# Tuning a nanobody against acetyl/propionyl-CoA carboxylase

The target is the alpha subunit of a bacterial acetyl/propionyl-CoA carboxylase, possibly just one domain of it.

Target sequence: MEKEGNKMIGSVLSPMPGIITEIFVQVGDKVNTEDELMILEAMKMENPIVAPVPGTVLEIKVAVQEHVQSDQVLVVIK

Starting nanobody, numbered sequentially along the chain: QVQLQESGGGLVQPGGSLRLSCAASGTDLGSYYVGWYRQAPGKERELVASIRSSLFLLYAESVEGRFTISRDNVKNTLYLQMNSLKPEDTAMYYCRDFFTGSWGQGTQVTVSS

The predicted pose of the binder on its target:
Amino acid sequence: MEKEGNKMIGSVLSPMPGIITEIFVQVGDKVNTEDELMILEAMKMENPIVAPVPGTVLEIKVAVQEHVQSDQVLVVIK
Amino acid sequence: QVQLQESGGGLVQPGGSLRLSCAASGTDLGSYYVGWYRQAPGKERELVASIRSSLFLLYAESVEGRFTISRDNVKNTLYLQMNSLKPEDTAMYYCRDFFTGSWGQGTQVTVSS
């Protein structure tokens, strides 16, 4: 994860309302920028949610088949 | 001419809440990275929270889960909602626009029993 200062925690948000149809990662996984984390189905389209920075998945705040809202936190990366 | 004006600081008891605001002119806070820093006496200014994109927020580990950063692009204003305040949060809080590198004048937050 790109840091400004020490020990930063990043929250990845949903871009729109929809349903999480697949989650590709688990807590503890190391990810790189652009790695696919999950799929958000919205407007009849599958929208990949990708890691915006390198880091380790600290928390996954949603489950498969969960309805999510715009700006809802999906994944926490450290 | 860029101006950032922080407000909303004050004296609160531990466990209390405050909401800081940073009104901006001469720059668009919605166009790039923006954030809140704080500086306690005798310490270096440290990043507290930033918006890196509309979908990616950063928080210092010490405030994660207690503080929430947000912005209102219509009002060109950055916010910091601070809940469950602790004496360790006592500091001068500064708004920063990363595009211009500009700082506000700061607003004091004091958490004391």

All structures and effects described here were predicted by computation, and none was checked in the laboratory.

## 1. Candidate L58V/Y59W

In the nanobody's CDR2, Leu58 grazed the target's Met1, Glu2 and Met8 to Gly10, while Tyr59 made a backbone hydrogen bond with target Ile9. Computed binding went down sharply, and the starting design remained the baseline. No reliable pose emerged, so neither the shorter valine nor the bulkier tryptophan could be singled out.

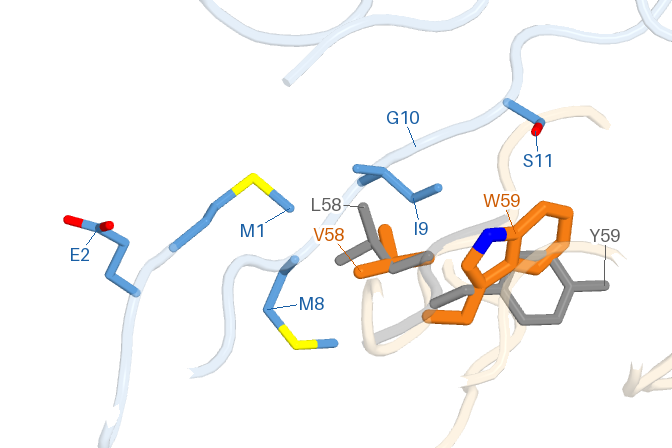
L58V/Y59W near target Met8, Ile9 and Gly10, with old side chains in gray, new ones in orange and target residues in blue. Dashes in these pictures mark polar contacts in a single prediction; the discussion ignores those that don't recur across predictions.

## 2. Candidate L55M/L58Y

Leu55, also in CDR2, hydrogen-bonded backbone to backbone with target Leu13 and rested against Leu13 and Pro15. Leu58 had only glancing contacts. The modelled interaction became much weaker, and the candidate was dropped. It could not be placed with confidence, which left the cause open.

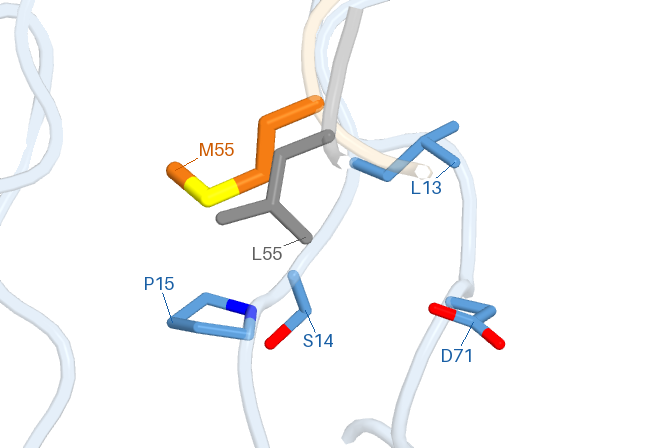
L55M, overlaid on the earlier pose, beside target Leu13 and Pro15.

## 3. Candidate L55F/Y59S

These mutations replaced Leu55, which lay against target Leu13 and Pro15, and Tyr59, the backbone partner of target Ile9. The pair was predicted to boost binding and became the baseline. Phe55 and Ser59 kept the same contacts. A backbone bond needs no aromatic ring, so the small serine may have fitted more easily, though phenylalanine could also have contributed.

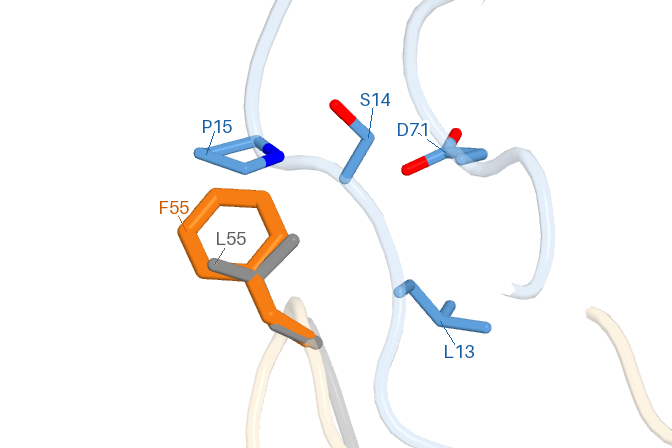
L55F beside target Leu13, Ser14 and Pro15.

## 4. Candidate F55T/F99G

Phe55 covered target Leu13 and Pro15, whereas Phe99 in CDR3 had no lasting contact with the target. The modelled interface improved, and both mutations were carried forward. Thr55 retained the packing and the backbone bond to Leu13, so a large ring was evidently unnecessary. Gly99 stayed clear of the target, and the contacts did not explain the gain.

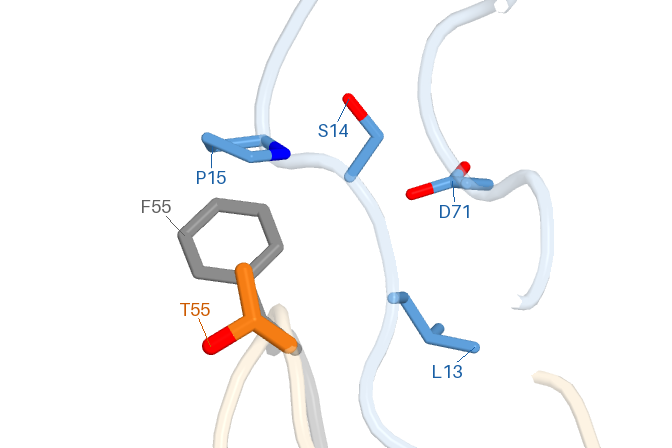
F55T next to target Leu13, Pro15 and Asp71.

## 5. Candidate L57I/S59R

Leu57 in CDR2 formed a backbone bond with target Ser11 and leaned on Leu13, while Ser59 bonded to target Ile9. The mutations were expected to reduce affinity and were not kept. Ile57 and Arg59 preserved all of these contacts. Isoleucine's branching near the backbone or arginine's length and charge may have made for a poorer fit.

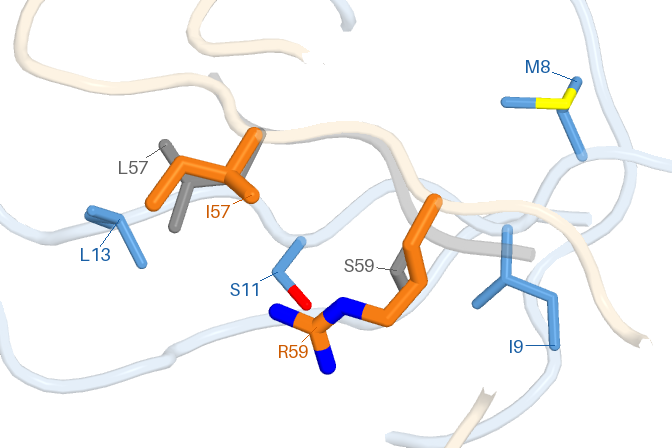
L57I/S59R alongside target Ile9, Ser11 and Leu13.

## 6. Candidate S31N/S59Y

Ser31 in CDR1 made no stable target contact, and Ser59 held the backbone bond to target Ile9. Computed binding fell, leaving the baseline in place. Asn31 did not engage the target, and the restored Tyr59 made the same bond as serine. Tyrosine was the likelier cause, since only position 59 lay at the interface.

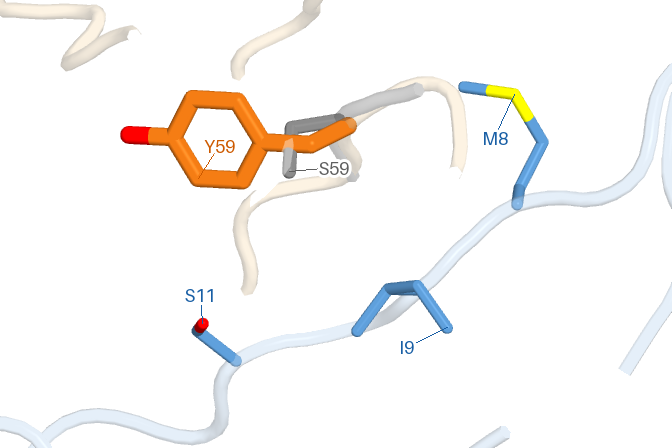
S59Y near target Met8, Ile9 and Ser11.

## 7. Candidate T55V/F56N

Thr55 touched target Leu13 and Pro15. Its CDR2 neighbor Phe56 nestled against target Gly10, Ser11, Val12, Pro52 and Val53. The modelled interface deteriorated severely, and the candidate was discarded without a dependable pose. Valine closely matches threonine in shape, so suspicion fell on the small, polar asparagine, a poor substitute for a ring on a largely nonpolar patch.

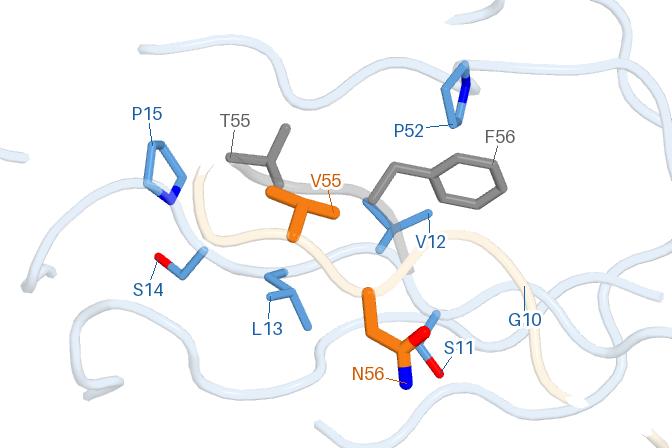
T55V/F56N, superimposed on the earlier pose, with target Gly10 to Pro15 and Pro52.

## 8. Candidate T55Y/L58F

Thr55 sat against target Leu13 and Pro15, and Leu58 brushed target Met1 and Met8 to Gly10. This pair was predicted to diminish binding greatly and was set aside. Tyr55 kept threonine's contacts, and Phe58 settled onto Met1 and Gly10, so the added packing brought no net benefit. Phenylalanine had been tolerated at 55, which cast more suspicion on the ring at 58, without clearing tyrosine.

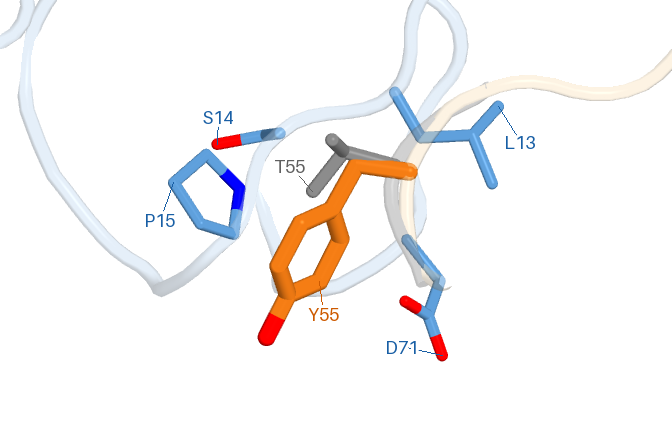
T55Y beside target Leu13, Ser14 and Pro15.

## 9. Candidate F56M/S59A

Phe56 occupied the patch around target Val12, Pro52 and Val53, and Ser59 paired with target Ile9. Computed binding dropped steeply, so the baseline stood. No credible pose was found. Flexible methionine may have been unable to replace a flat, rigid ring, although the loss of serine's hydroxyl could also have mattered.

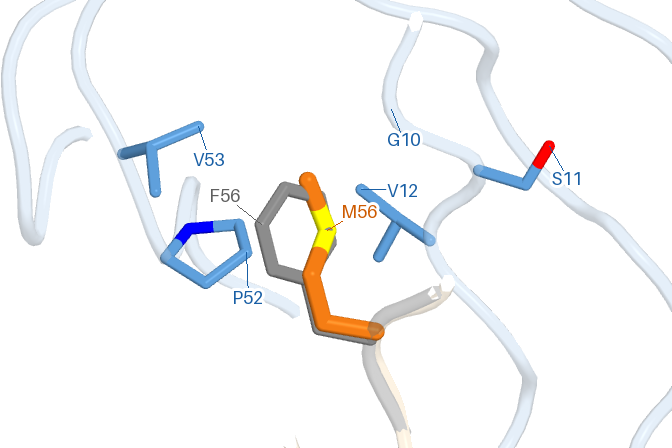
F56M with target Gly10, Val12, Pro52 and Val53.

## 10. Candidate D28T/S59Y

Asp28 in CDR1 had no persistent target contact, while Ser59 was bonded to the backbone of target Ile9. The modelled interaction weakened, and neither mutation was retained. Thr28 stayed off the interface and Tyr59 kept the bond. Tyrosine had now fared worse alongside two different noncontacting mutations, strengthening the inference that serine suited position 59 better.

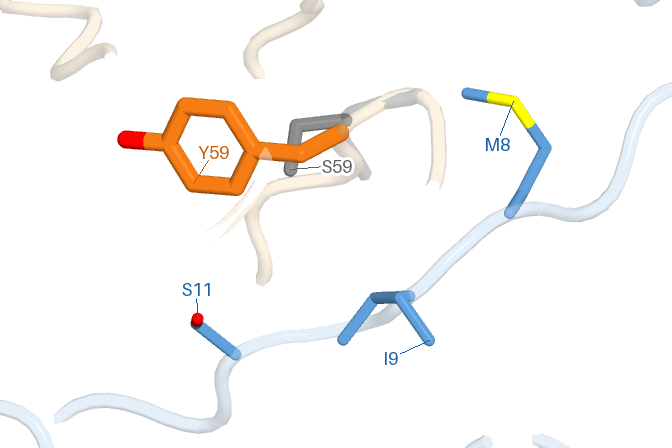
S59Y alongside target Met8, Ile9 and Ser11.

## 11. Candidate F56Y/L57N

Phe56 lay on target Gly10 to Val12, Pro52 and Val53, while Leu57 bonded to target Ser11 and covered Leu13. These mutations were expected to lower affinity and were rejected. Tyr56 reached the same patch and Asn57 kept the backbone bond, but both Asn57 and the nanobody's Thr55 lost their packing on Leu13. Uncovering that hydrophobic side chain was a plausible cost, as was adding a hydroxyl at 56.

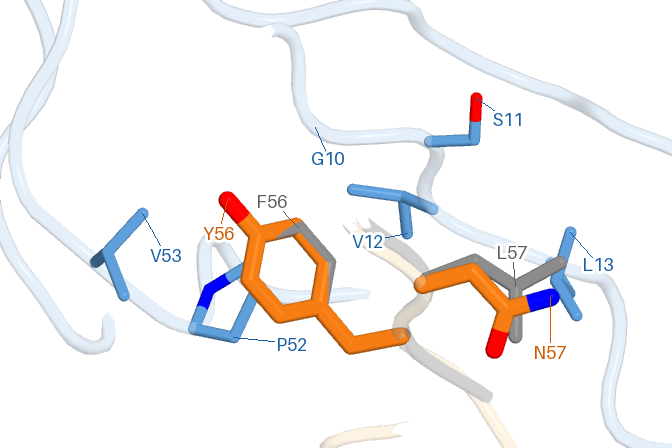
F56Y/L57N with target Val12, Leu13, Pro52 and Val53.

## 12. Candidate R52E/S54D

In CDR2, Arg52 had no steady partner on the target, and Ser54 only skimmed target Leu13 and Asp71. The pair was expected to enhance affinity greatly and became the new baseline.

Glu52 formed a salt bridge with target Lys3, while Asp54 remained as peripheral as serine. New packing appeared too: nanobody Tyr37 on target Glu4, Leu47 on Lys3, and Leu58 on Met8. Reversing the charge at 52 probably turned repulsion of Lys3 into attraction and drew in the target's N-terminal segment, though Asp54's share was not isolated.

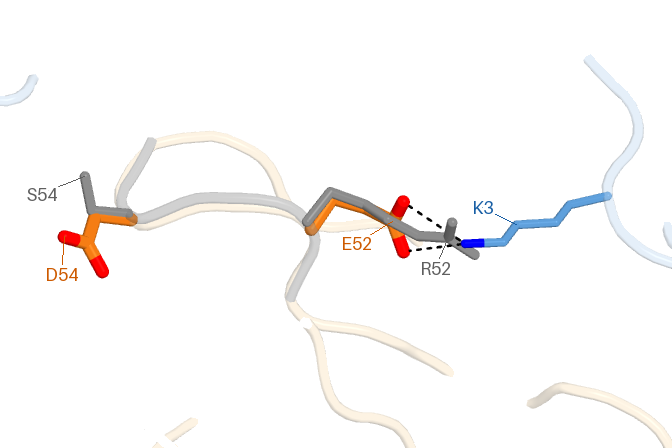
R52E/S54D shown with target Lys3.

## 13. Candidate F56I/S59Y

Phe56 was seated against target Gly10 to Val12, Pro52 and Val53, and Ser59 bonded to target Ile9. The modelled interaction became far weaker, and the baseline was unchanged. The complex had no trustworthy pose. Tyr59 had allowed one before, suggesting that isoleucine, although hydrophobic, had the wrong shape to stand in for the ring.

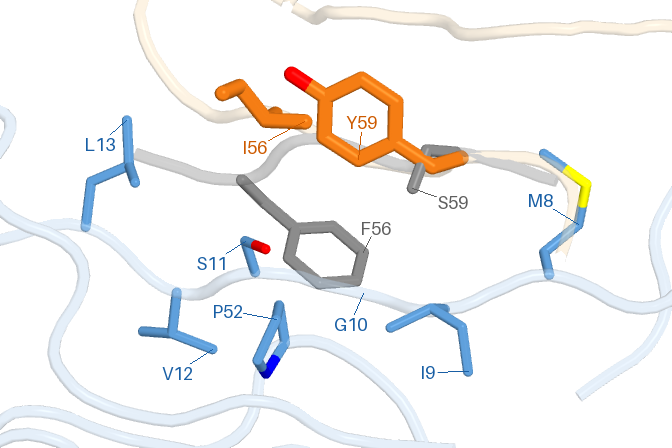
F56I/S59Y, laid over the earlier pose, with target Met8 to Leu13 and Pro52.

## 14. Candidate E52T/S59D

Glu52 supplied the salt bridge to target Lys3, and Ser59 the backbone bond to target Ile9. Computed binding declined markedly, and the candidate was abandoned. Asp59 kept its bond, but Thr52 had no stable contact. Nanobody Tyr37 also lost its hydrogen bond and packing with target Glu4, and Glu64 slipped off Ile9. Losing the bridge probably loosened the target's N-terminal segment, and the new charge at 59 may have added to the damage.

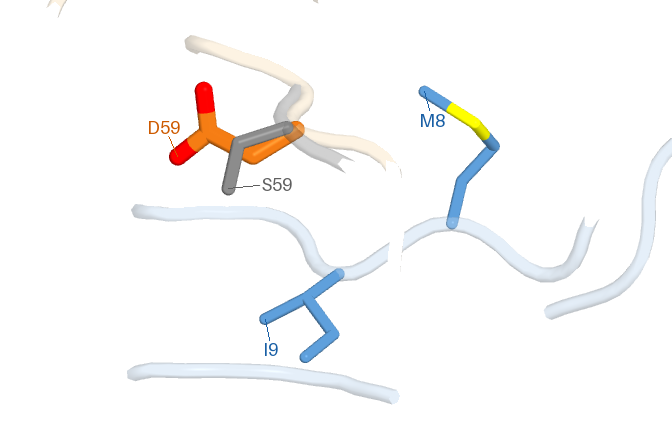
S59D near target Met8 and Ile9.

## 15. Candidate L58F/S59P

Leu58 now rested on target Met8, next to the bond between Ser59 and target Ile9. The modelled interface deteriorated badly, and the mutations were not adopted. No convincing pose remained. Proline lacks a backbone NH and restricts the chain's shape, so it probably disrupted pairing with the target strand. Phe58 had also appeared in an earlier steep decline.

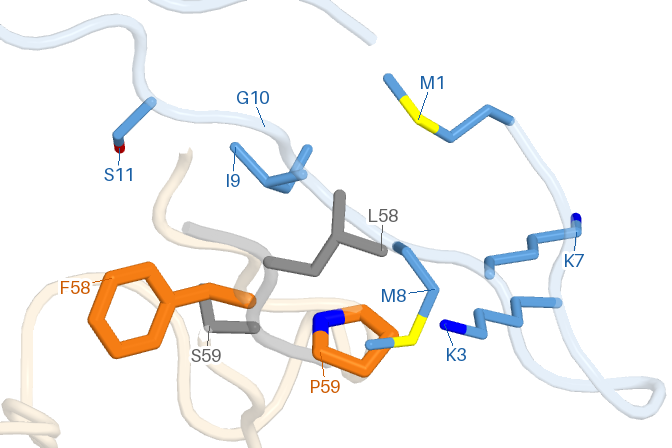
L58F/S59P, overlaid on the earlier pose, near target Met8, Ile9 and Gly10.

## 16. Candidate E52D/S59D

Glu52 was paired with target Lys3, and Ser59 with the backbone of target Ile9. The candidate was predicted to diminish binding substantially and went no further. It could not be positioned reliably, despite keeping a negative charge at 52. The shorter aspartate may not have reached Lys3, but Asp59, shared with candidate 14, could equally have been responsible.

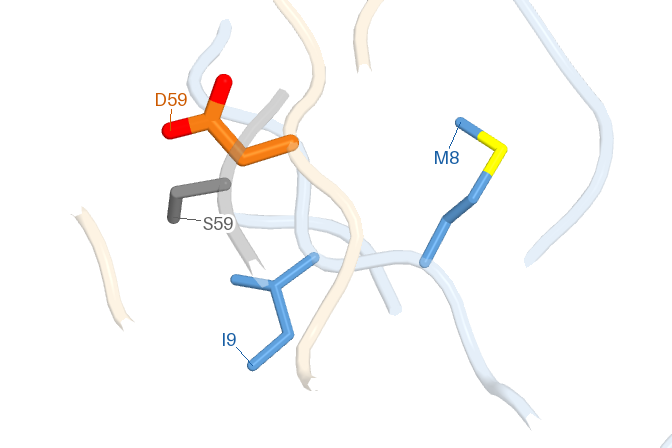
S59D beside target Met8 and Ile9.

## 17. Candidate F56Y/S59F

Phe56 contacted the patch around target Val12 and Pro52, while Ser59 bonded to target Ile9. A large reduction in affinity was predicted, so the baseline held. Tyr56 and Phe59 kept the local contacts, yet nanobody Tyr37 lost its hold on target Glu4, and Leu47 left Lys3. The extra bulk at either position may have shifted the partners enough to disturb these framework contacts.

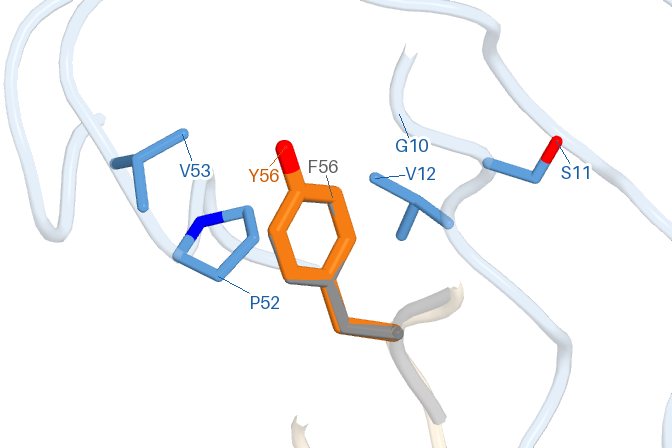
F56Y with target Gly10 to Val12, Pro52 and Val53.

## 18. Candidate T55I/F98Y

Thr55 bonded to the backbone of target Leu13 and touched Pro15, while Phe98 in CDR3 just grazed target Glu4. Computed binding was essentially unchanged, and the baseline was retained. Ile55 reproduced threonine's contacts, and Tyr98 gained a hydrogen bond to Glu4. That bond may have offered little over bonding to water, or the two mutations may have offset each other.

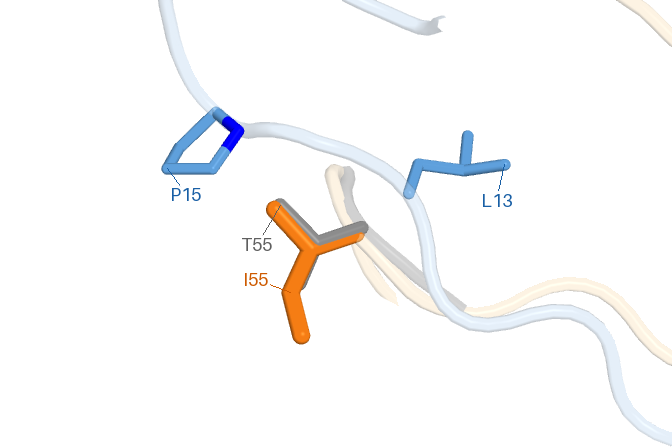
T55I next to target Leu13 and Pro15.

## The resulting design and what the target favors

Candidate 12 was the best overall, combining R52E/S54D/L55T/Y59S/F99G. Its modelled interface was confident, and its predicted binding was far stronger than the starting nanobody's.

Final sequence: QVQLQESGGGLVQPGGSLRLSCAASGTDLGSYYVGWYRQAPGKERELVASIESDTFLLSAESVEGRFTISRDNVKNTLYLQMNSLKPEDTAMYYCRDFGTGSWGQGTQVTVSS

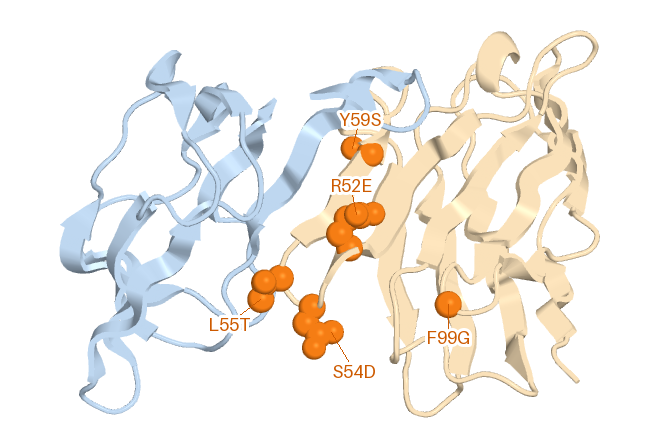
The final complex, with the target in pale blue, the nanobody in pale orange and side chains that differ from the start as orange spheres.

The predictions favor a binder that runs alongside the target's strand, with backbone bonds from nanobody positions 55, 57, 59 and 61 to target Leu13, Ser11, Ile9 and Lys7, respectively. They favor phenylalanine at 56 for the patch around target Val12, Pro52 and Val53, and leucines at 57 and 58 to cover target Leu13 and Met8. Serine is preferred at 59, while 55 accepts several side chains, including threonine and isoleucine.

Around this core, the models favor glutamate at 52 opposite target Lys3. The framework helps as well: Tyr37 meets target Glu4, Leu47 meets Lys3, Asn6 and Met8, Glu61 forms a salt bridge with Lys78, and both Glu61 and Glu64 lie against Ile9.

Because mutations came in pairs, these preferences remain inferences. The predictions argue against replacing Phe56 or Leu58, giving up Glu52, making position 57 polar, or putting a bulky residue, a charge or proline at 59.